Editing a nanobody against a DUF1018 domain-containing protein

The target is a DUF1018 domain-containing protein from Flavobacteriales.

Target sequence: MITTDQIKTIQTIFSSKKKLDRDERLAYISGFFQQDIKSLKDLTKIQAIHLTRHLNGEETKQFQIYAYFDTQNPQHRALLARCHELGWVQDDNPNFVDLNRLGAWLISKRSPVKKALQDMSHKEVSKVIFAIENMIKGKYQ

Starting nanobody, numbered sequentially along the chain: EVQLVESGGGLVQTGDSLRLSCAASGSDFSIDSMAWFRQAPGKQRELVARVTSDGSTYYADFAKVRFTISRDTAKQTVYLQMSSLRPEDTAVYYCAVFIFRLAYWGQGTQVTVSS

Structure prediction before any mutation:
Amino acid sequence: MITTDQIKTIQTIFSSKKKLDRDERLAYISGFFQQDIKSLKDLTKIQAIHLTRHLNGEETKQFQIYAYFDTQNPQHRALLARCHELGWVQDDNPNFVDLNRLGAWLISKRSPVKKALQDMSHKEVSKVIFAIENMIKGKYQ
Amino acid sequence: EVQLVESGGGLVQTGDSLRLSCAASGSDFSIDSMAWFRQAPGKQRELVARVTSDGSTYYADFAKVRFTISRDTAKQTVYLQMSSLRPEDTAVYYCAVFIFRLAYWGQGTQVTVSS
Repeated sequence: MITTDQIKTIQTIFSSKKKLDRDERLAYISGFFQQDIKSLKDLTKIQAIHLTRHLNGEETKQFQIYAYFDTQNPQHRALLARCHELGWVQDDNPNFVDLNRLGAWLISKRSPVKKALQDMSHKEVSKVIFAIENMIKGKYQ
Repeated sequence: EVQLVESGGGLVQTGDSLRLSCAASGSDFSIDSMAWFRQAPGKQRELVARVTSDGSTYYADFAKVRFTISRDTAKQTVYLQMSSLRPEDTAVYYCAVFIFRLAYWGQGTQVTVSS
């Protein structure tokens, strides 16, 4: 069953991201699971994990558009190959780059160029490739 | 469908050399890079070396001095020349080929280095 730490985590996420009272939160959660949830204590550990990932946006593809690539662009192809080396691949299909993870990183504070990949110049993509290559060096030290 | 054929693994003694090869066939697209990874028992798979279509190479630190990656683009074949082998090089060595966002992996070839 759900742990006390998981309950606190879910409550914190709801407080930081939404202005919903207790009944409104439970209605939201009931809609998410398609089941009548009367209390957070009624969730399983696995349901709590799924809800937490959903509330944090980890299960959505919302960042994938920033990683859309041009198959005719050699730099885009090189970047995708570096993502394989870094292990940024889909959990359920590990032969494929996780474009949502790449896209989220591209617009994050860690990226040297905060743009969609297709909007970057040649020099800008070079900076991104260099940053990813440095992460690879750190991973395989 | 891309097929990878690996060869060259085996049992050798410390100080020996081995040459691994991996031929890729069946691709309708240019291969962007070819790589060798290895996985020792109880460890995660790790990058050994890569070579890109333009001939640029990268080596993990443990491989920089003792290993050489090379590529025959006409044959779509990648090689790993391993010299001065040590027991810690014992692992399954995997060939990988990357095409856009997709990776293809070989079945792996065992390299065992005895003391």

All structures and effects described here are predicted by models, and none has been checked by experiment.

The first candidate combines F98I and L102I in the nanobody's CDR3, and it scores far below the starting design. Originally, Phe98 rests against the target's Ala81 and His84, and Leu102 against the target's Asn95 and Phe96. With the isoleucines, no reliable binding arrangement emerges. Both edits stay hydrophobic but add a branch beside the backbone, so shape may matter here, although either edit could be responsible.

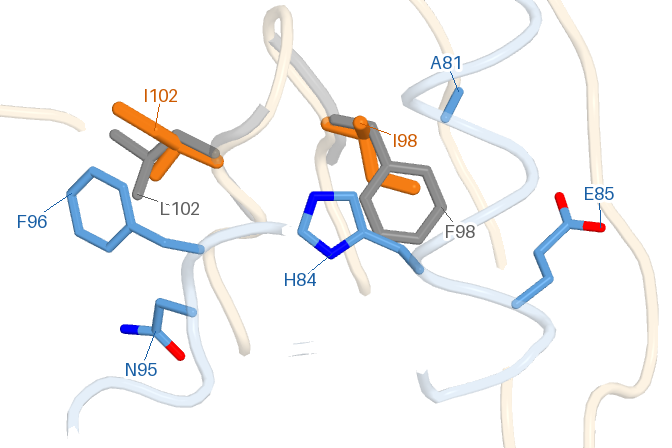
F98I and L102I near the target's Ala81, His84, Asn95 and Phe96, with old side chains in gray, new ones in orange and target residues in blue. Only one of the repeated predictions is pictured each time, with dashes for its possible hydrogen bonds; the description keeps to bonds found in a majority of the models.

R50K in CDR2, together with F100Q in CDR3, gives a much poorer predicted binder. The nanobody's Arg50 forms a salt bridge with the target's Glu85 and lies against the target's Arg82 despite their like charges. Its Phe100 touches the target's Phe69, Thr71 and Arg77. The candidate cannot be placed with confidence. Lysine keeps the charge but lacks arginine's flat guanidinium group, while glutamine replaces a ring with a polar amide, and the two effects cannot be separated.

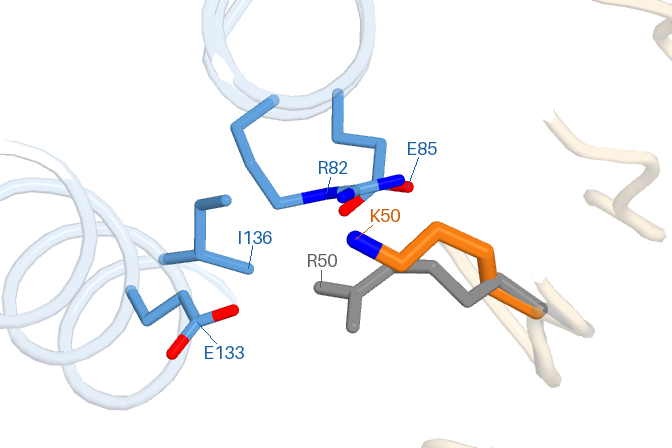
R50K laid onto the earlier design's pose, near the target's Arg82 and Glu85.

With F98L and R101P, the predicted effect is strongly negative. The nanobody's Arg101 lies against the target's Phe69, Phe96, Val97 and Leu99, and its backbone hydrogen-bonds to the target's His84 and Val97. Proline has no amide hydrogen and restricts the loop, which could disrupt that pairing, while leucine removes the ring at position 98. The resulting complex is too uncertain to tell which matters more.

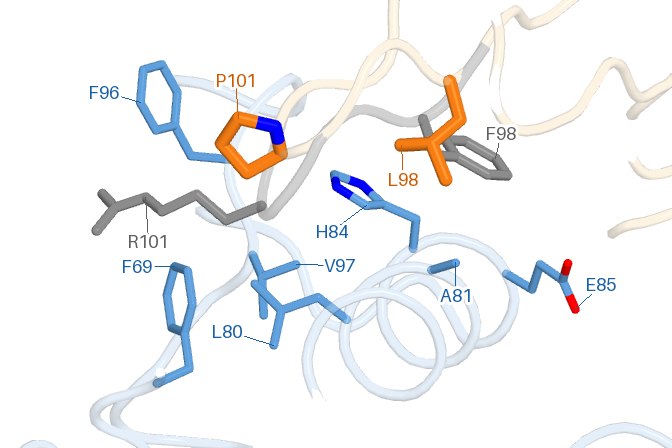
F98L and R101P with the target's Phe69, Ala81, His84, Phe96 and Val97.

The single CDR1 edit D32N is expected to reduce affinity sharply. The nanobody's Asp32 forms a salt bridge with the target's Arg77, whereas the asparagine version finds no dependable pose. Since the two side chains are nearly the same size, the missing negative charge is a plausible cause.

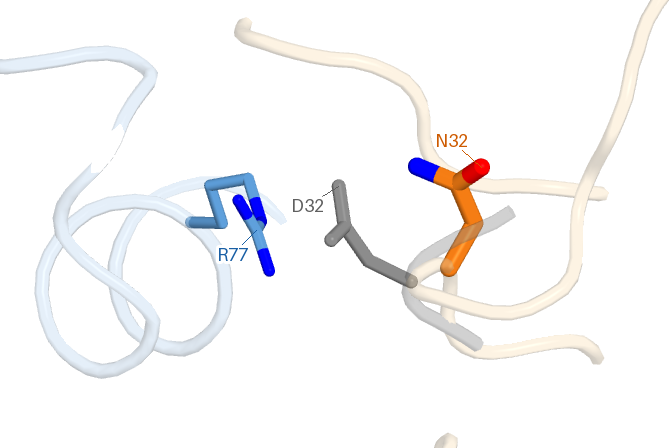
D32N laid onto the earlier design's pose, beside the target's Arg77.

A candidate carrying D32L and A103L underperforms badly in silico, with no trustworthy complex. Leucine at position 32 cannot pair with the charge of the target's Arg77. In CDR3, Ala103 sits against the target's His84 and makes a backbone hydrogen bond with the target's Asn95, where a larger residue might crowd the chains apart. That possibility is not tested separately.

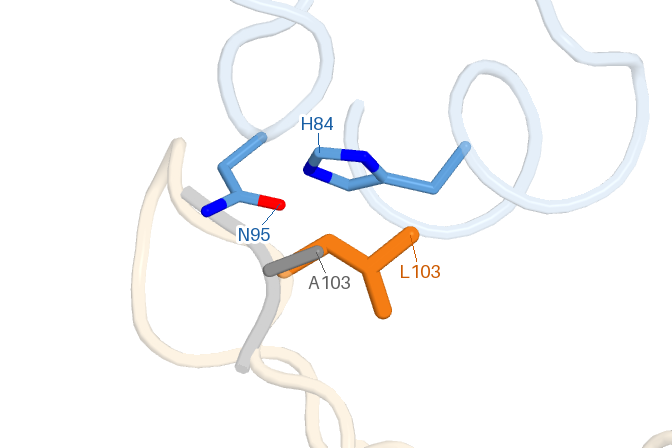
A103L laid onto the earlier design's pose, near the target's His84 and Asn95.

R50L alone scores far below the starting design. Leucine would remove any repulsion from the target's Arg82, but it also gives up the salt bridge to the target's Glu85, and the nanobody's placement becomes uncertain. Arginine's reach and charge pairing apparently outweigh the cost of a positive neighbor.

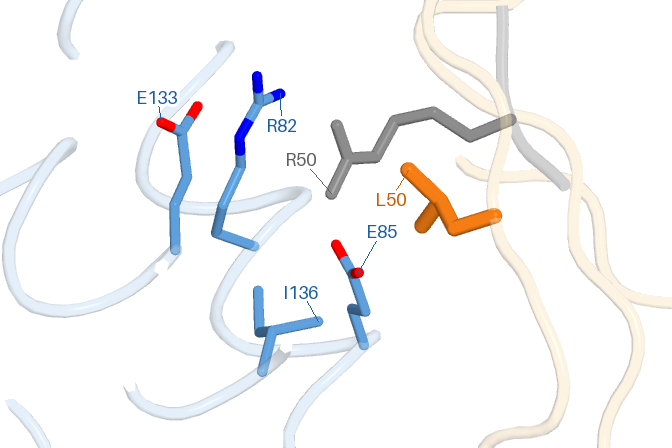
R50L near the target's Arg82 and Glu85.

For S33T in CDR1, the predicted effect is positive. Threonine keeps the hydrogen bond that serine makes to the target's Arg82 and adds a methyl group, which may steady the hydroxyl's orientation. The contacts do not explain the gain, and the salt bridge from the nanobody's Asp32 to the target's Arg77 even drops out of this model. S33T is carried forward into the running best.

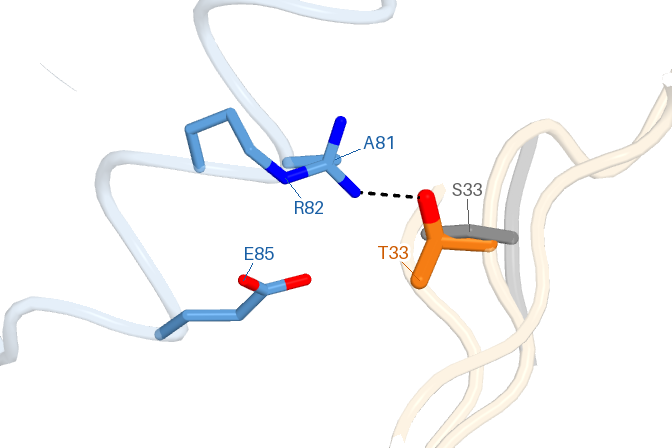
S33T with the target's Ala81, Arg82 and Glu85.

The CDR3 pair I99L and L102R outperforms the running best in silico. Neither isoleucine nor leucine at position 99 touches the target consistently. At position 102, arginine stays against the target's Phe96 but gives up leucine's contact with the target's Asn95. Arginine can suit an aromatic neighbor through its long chain and positive charge, though neither edit can be credited alone. Both join S33T in the running best.

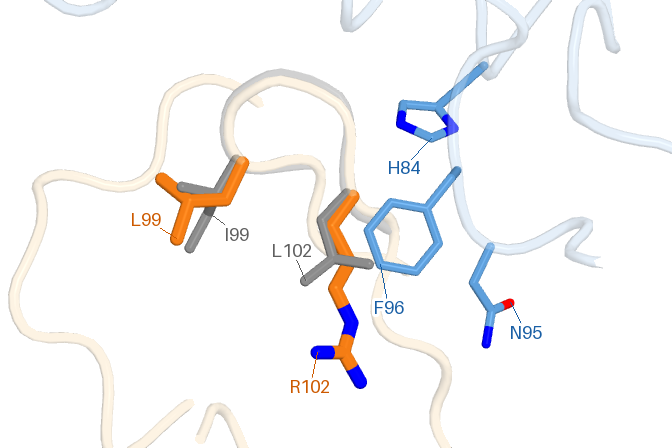
I99L and L102R near the target's His84, Asn95 and Phe96.

T52W in CDR2 makes a far poorer predicted binder than the running best. The nanobody's Thr52 only grazes the target's Arg82, and with tryptophan there the model settles on no convincing complex. The bulky indole may not fit, since a light contact does not necessarily mean spare room.

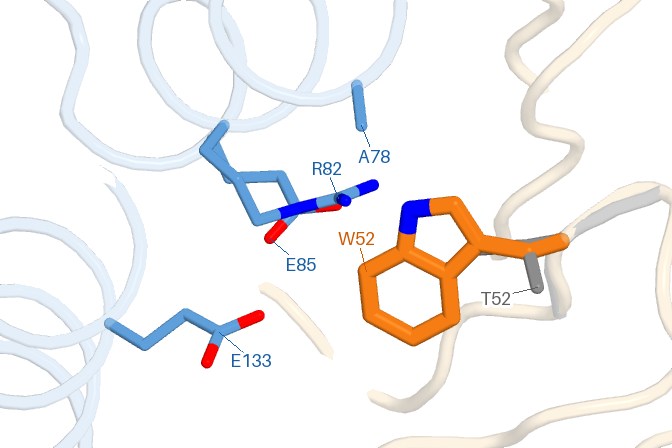
T52W laid onto the earlier design's pose, near the target's Ala78, Arg82 and Glu85.

Together, Y58S and F98W are expected to reduce affinity greatly. In CDR2, Tyr58 covers the target's Ile136 and Lys137, whereas serine merely brushes the target's Tyr140. Trp98 keeps the target's Ala81 and His84 and also reaches its Glu85. Elsewhere the nanobody's Asp32 gains contact with the target's Ala81, but its Glu46, Leu47 and Arg50 lose packing against the target's Tyr140, Glu85 and Arg82, respectively. Either the missing tyrosine ring or the larger tryptophan could unsettle the fit.

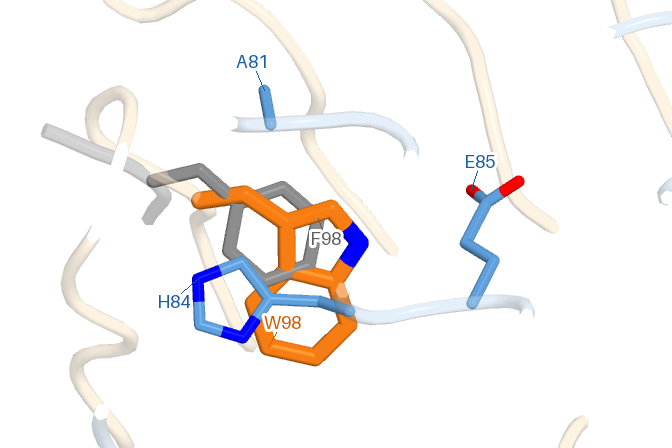
F98W against the target's Ala81, His84 and Glu85.

F100G scores above the running best. The phenylalanine's contacts with the target's Phe69, Thr71 and Arg77 disappear, and the glycine backbone instead hydrogen-bonds to the target's His84. The nanobody's Arg101 gains a hydrogen bond to the backbone of the target's Val97, while its Trp105 loses one to the target's Asn95. Glycine's small size and flexibility may let CDR3 settle more favorably than it can with the ring. The running best now includes F100G.

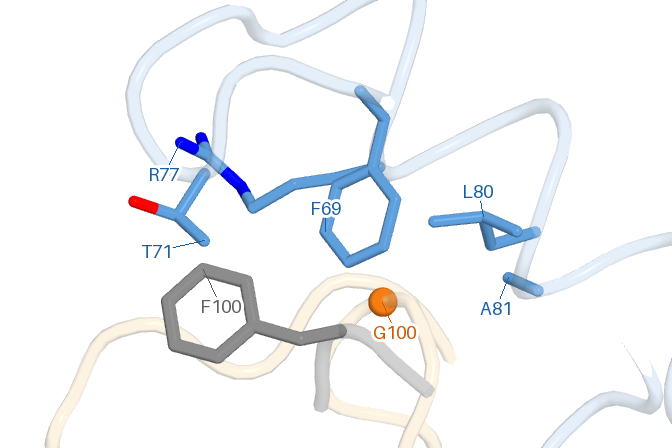
F100G near the target's Phe69, Thr71 and Arg77.

The predicted effect of T52V is neutral. Valine has nearly the shape of threonine and makes the same glancing contact with the target's Arg82. Set beside the tryptophan result, this suggests that size matters more here than the hydroxyl. The running best keeps Thr52.

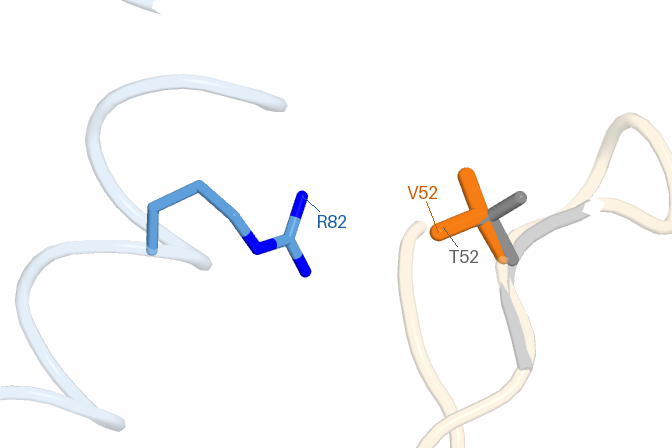
T52V beside the target's Arg82.

Combining D32F with G100D leads to severe underperformance in silico. The nanobody's Asp32, paired with the target's Arg77 again in the running best, becomes a phenylalanine with no stable target contact, although the neighboring Ile31 now touches that arginine. Asp100 meets the target's Phe69 but loses glycine's hydrogen bond to the target's His84. The backbone bond between the nanobody's framework Asp61 and the target's Tyr140 also goes. Losing the salt bridge and putting a carboxylate by an aromatic ring could each contribute.

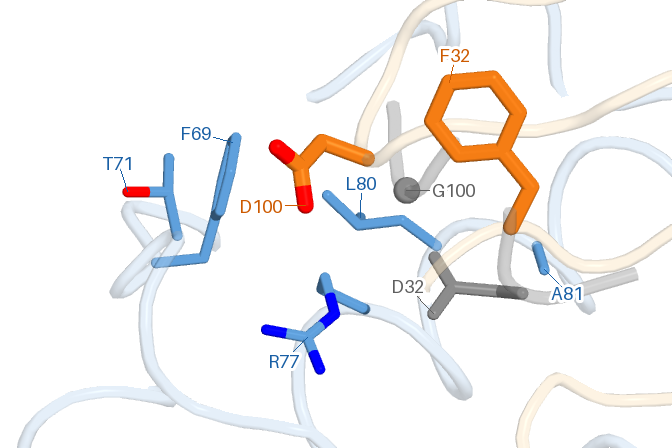
D32F and G100D with the target's Phe69, Thr71 and Arg77.

R101I scores about level with the running best. Like arginine, isoleucine nestles against the target's Phe69, Phe96, Val97 and Leu99 and keeps the backbone bonds to His84 and Val97. Arginine's extra hydrogen bond to Val97 is lost, as is the bond from the nanobody's Asp61 to the target's Tyr140. Position 101 therefore seems to work through its backbone and nonpolar surface more than through charge. Arg101 stays.

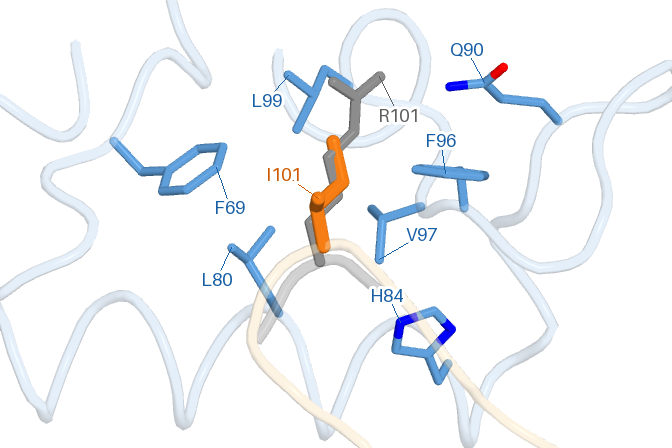
R101I among the target's Phe69, His84, Phe96, Val97 and Leu99.

R50L with R102D is a much poorer predicted binder, with no well-defined pose. The nanobody gives up its salt bridge to the target's Glu85 and swaps the arginine lying on the target's Phe96 for a short acid. R50L is already very damaging alone in the starting design, so this says little about Asp102.

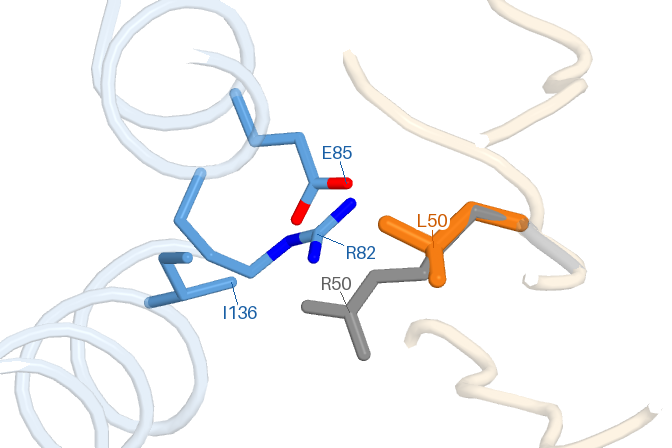
R50L laid onto the earlier design's pose, near the target's Arg82, Glu85 and Ile136.

For D32E and F98E, the predicted effect is heavily negative, and the complex cannot be modelled with confidence. Glutamate at position 32 keeps the charge that pairs with the target's Arg77 but lengthens its reach. In the running best, Phe98 contacts the target's Ala81, His84 and Glu85, so a glutamate there would remove a ring and put one acid near another. That is a plausible penalty, though the edits are not tested apart.

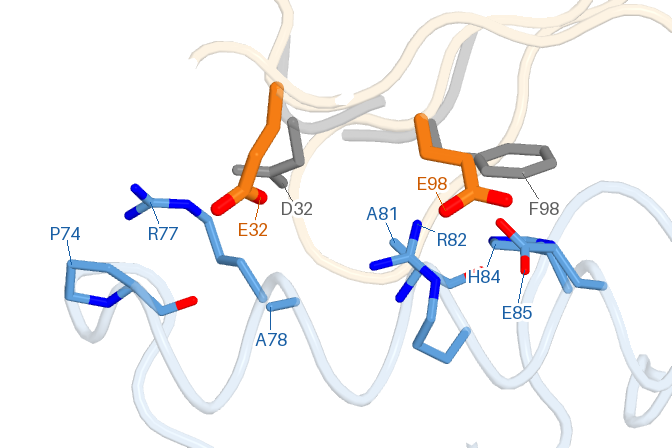
D32E and F98E laid onto the earlier design's pose, near the target's Arg77, Ala81, His84 and Glu85.

The pair F98T and R101E scores below the running best. Thr98 still touches the target's Ala81 and His84 but no longer reaches Glu85. Glu101 keeps the backbone bonds but loses contact with the target's Leu99 and arginine's extra bond to Val97. The nanobody's Gly100 also loses its bond to the target's His84, and its Ala103 no longer packs against the target's Asn95. Both new side chains offer less nonpolar surface, which may loosen the loop. Neither edit is kept.

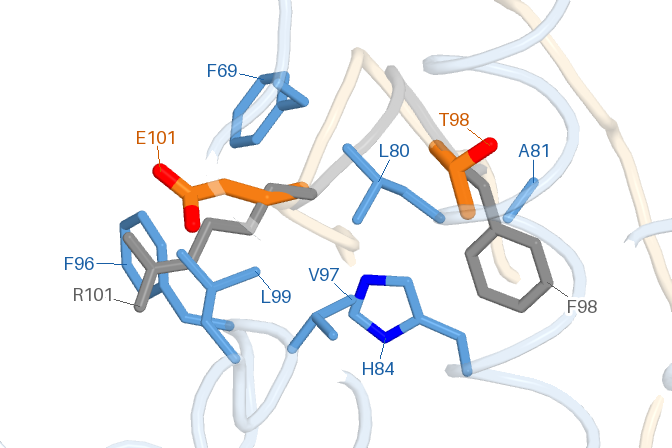
F98T and R101E with the target's Phe69, Ala81, His84, Phe96 and Leu99.

The best design overall carries S33T, I99L, L102R and F100G. It scores far above the starting nanobody, and its interface is predicted with confidence.

Final sequence: EVQLVESGGGLVQTGDSLRLSCAASGSDFSIDTMAWFRQAPGKQRELVARVTSDGSTYYADFAKVRFTISRDTAKQTVYLQMSSLRPEDTAVYYCAVFLGRRAYWGQGTQVTVSS

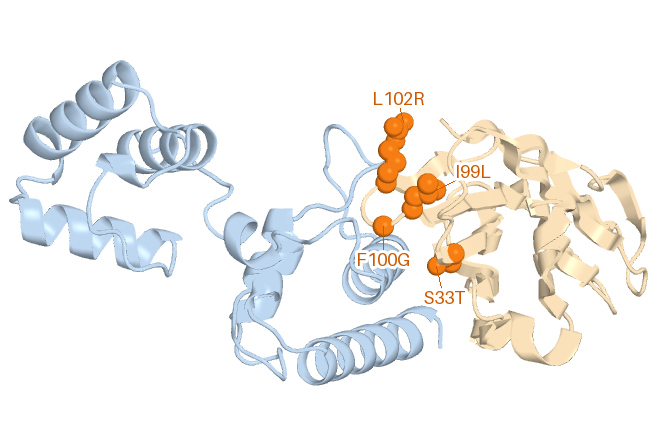
The whole final complex, with the target in pale blue, the nanobody in pale orange and the side chains that differ from the start as orange spheres.

Against this target, the predictions favor a CDR3 whose backbone hydrogen-bonds to the target's His84, Asn95 and Val97. In the nanobody, that means glycine at position 100 and, on weaker evidence, alanine at 103. Position 101 suits a side chain with ample nonpolar surface, arginine or isoleucine, against the target's Phe69, Phe96, Val97 and Leu99, and arginine at 102 is compatible with the target's Phe96. Phenylalanine is the safest choice at 98, over the target's Ala81 and His84, although every replacement comes with a second edit.

Along the target's helical surface, the predictions favor the nanobody's Asp32 facing Arg77, its Thr33 bonding to Arg82, and its Arg50 pairing with Glu85. Position 52 suits a compact residue such as threonine or valine. The nanobody's Tyr58 covers the target's Ile136 and Lys137, while its unedited framework residues Phe37, Glu46, Leu47 and Asp61 meet the target's Glu85, Tyr140 and Gln141. The clearest things to avoid are neutralizing the nanobody's position 32 or 50 and adding bulk at 52. Paired edits also suggest caution with proline at 101, acids at 98 or 100, and removal of the ring at 58.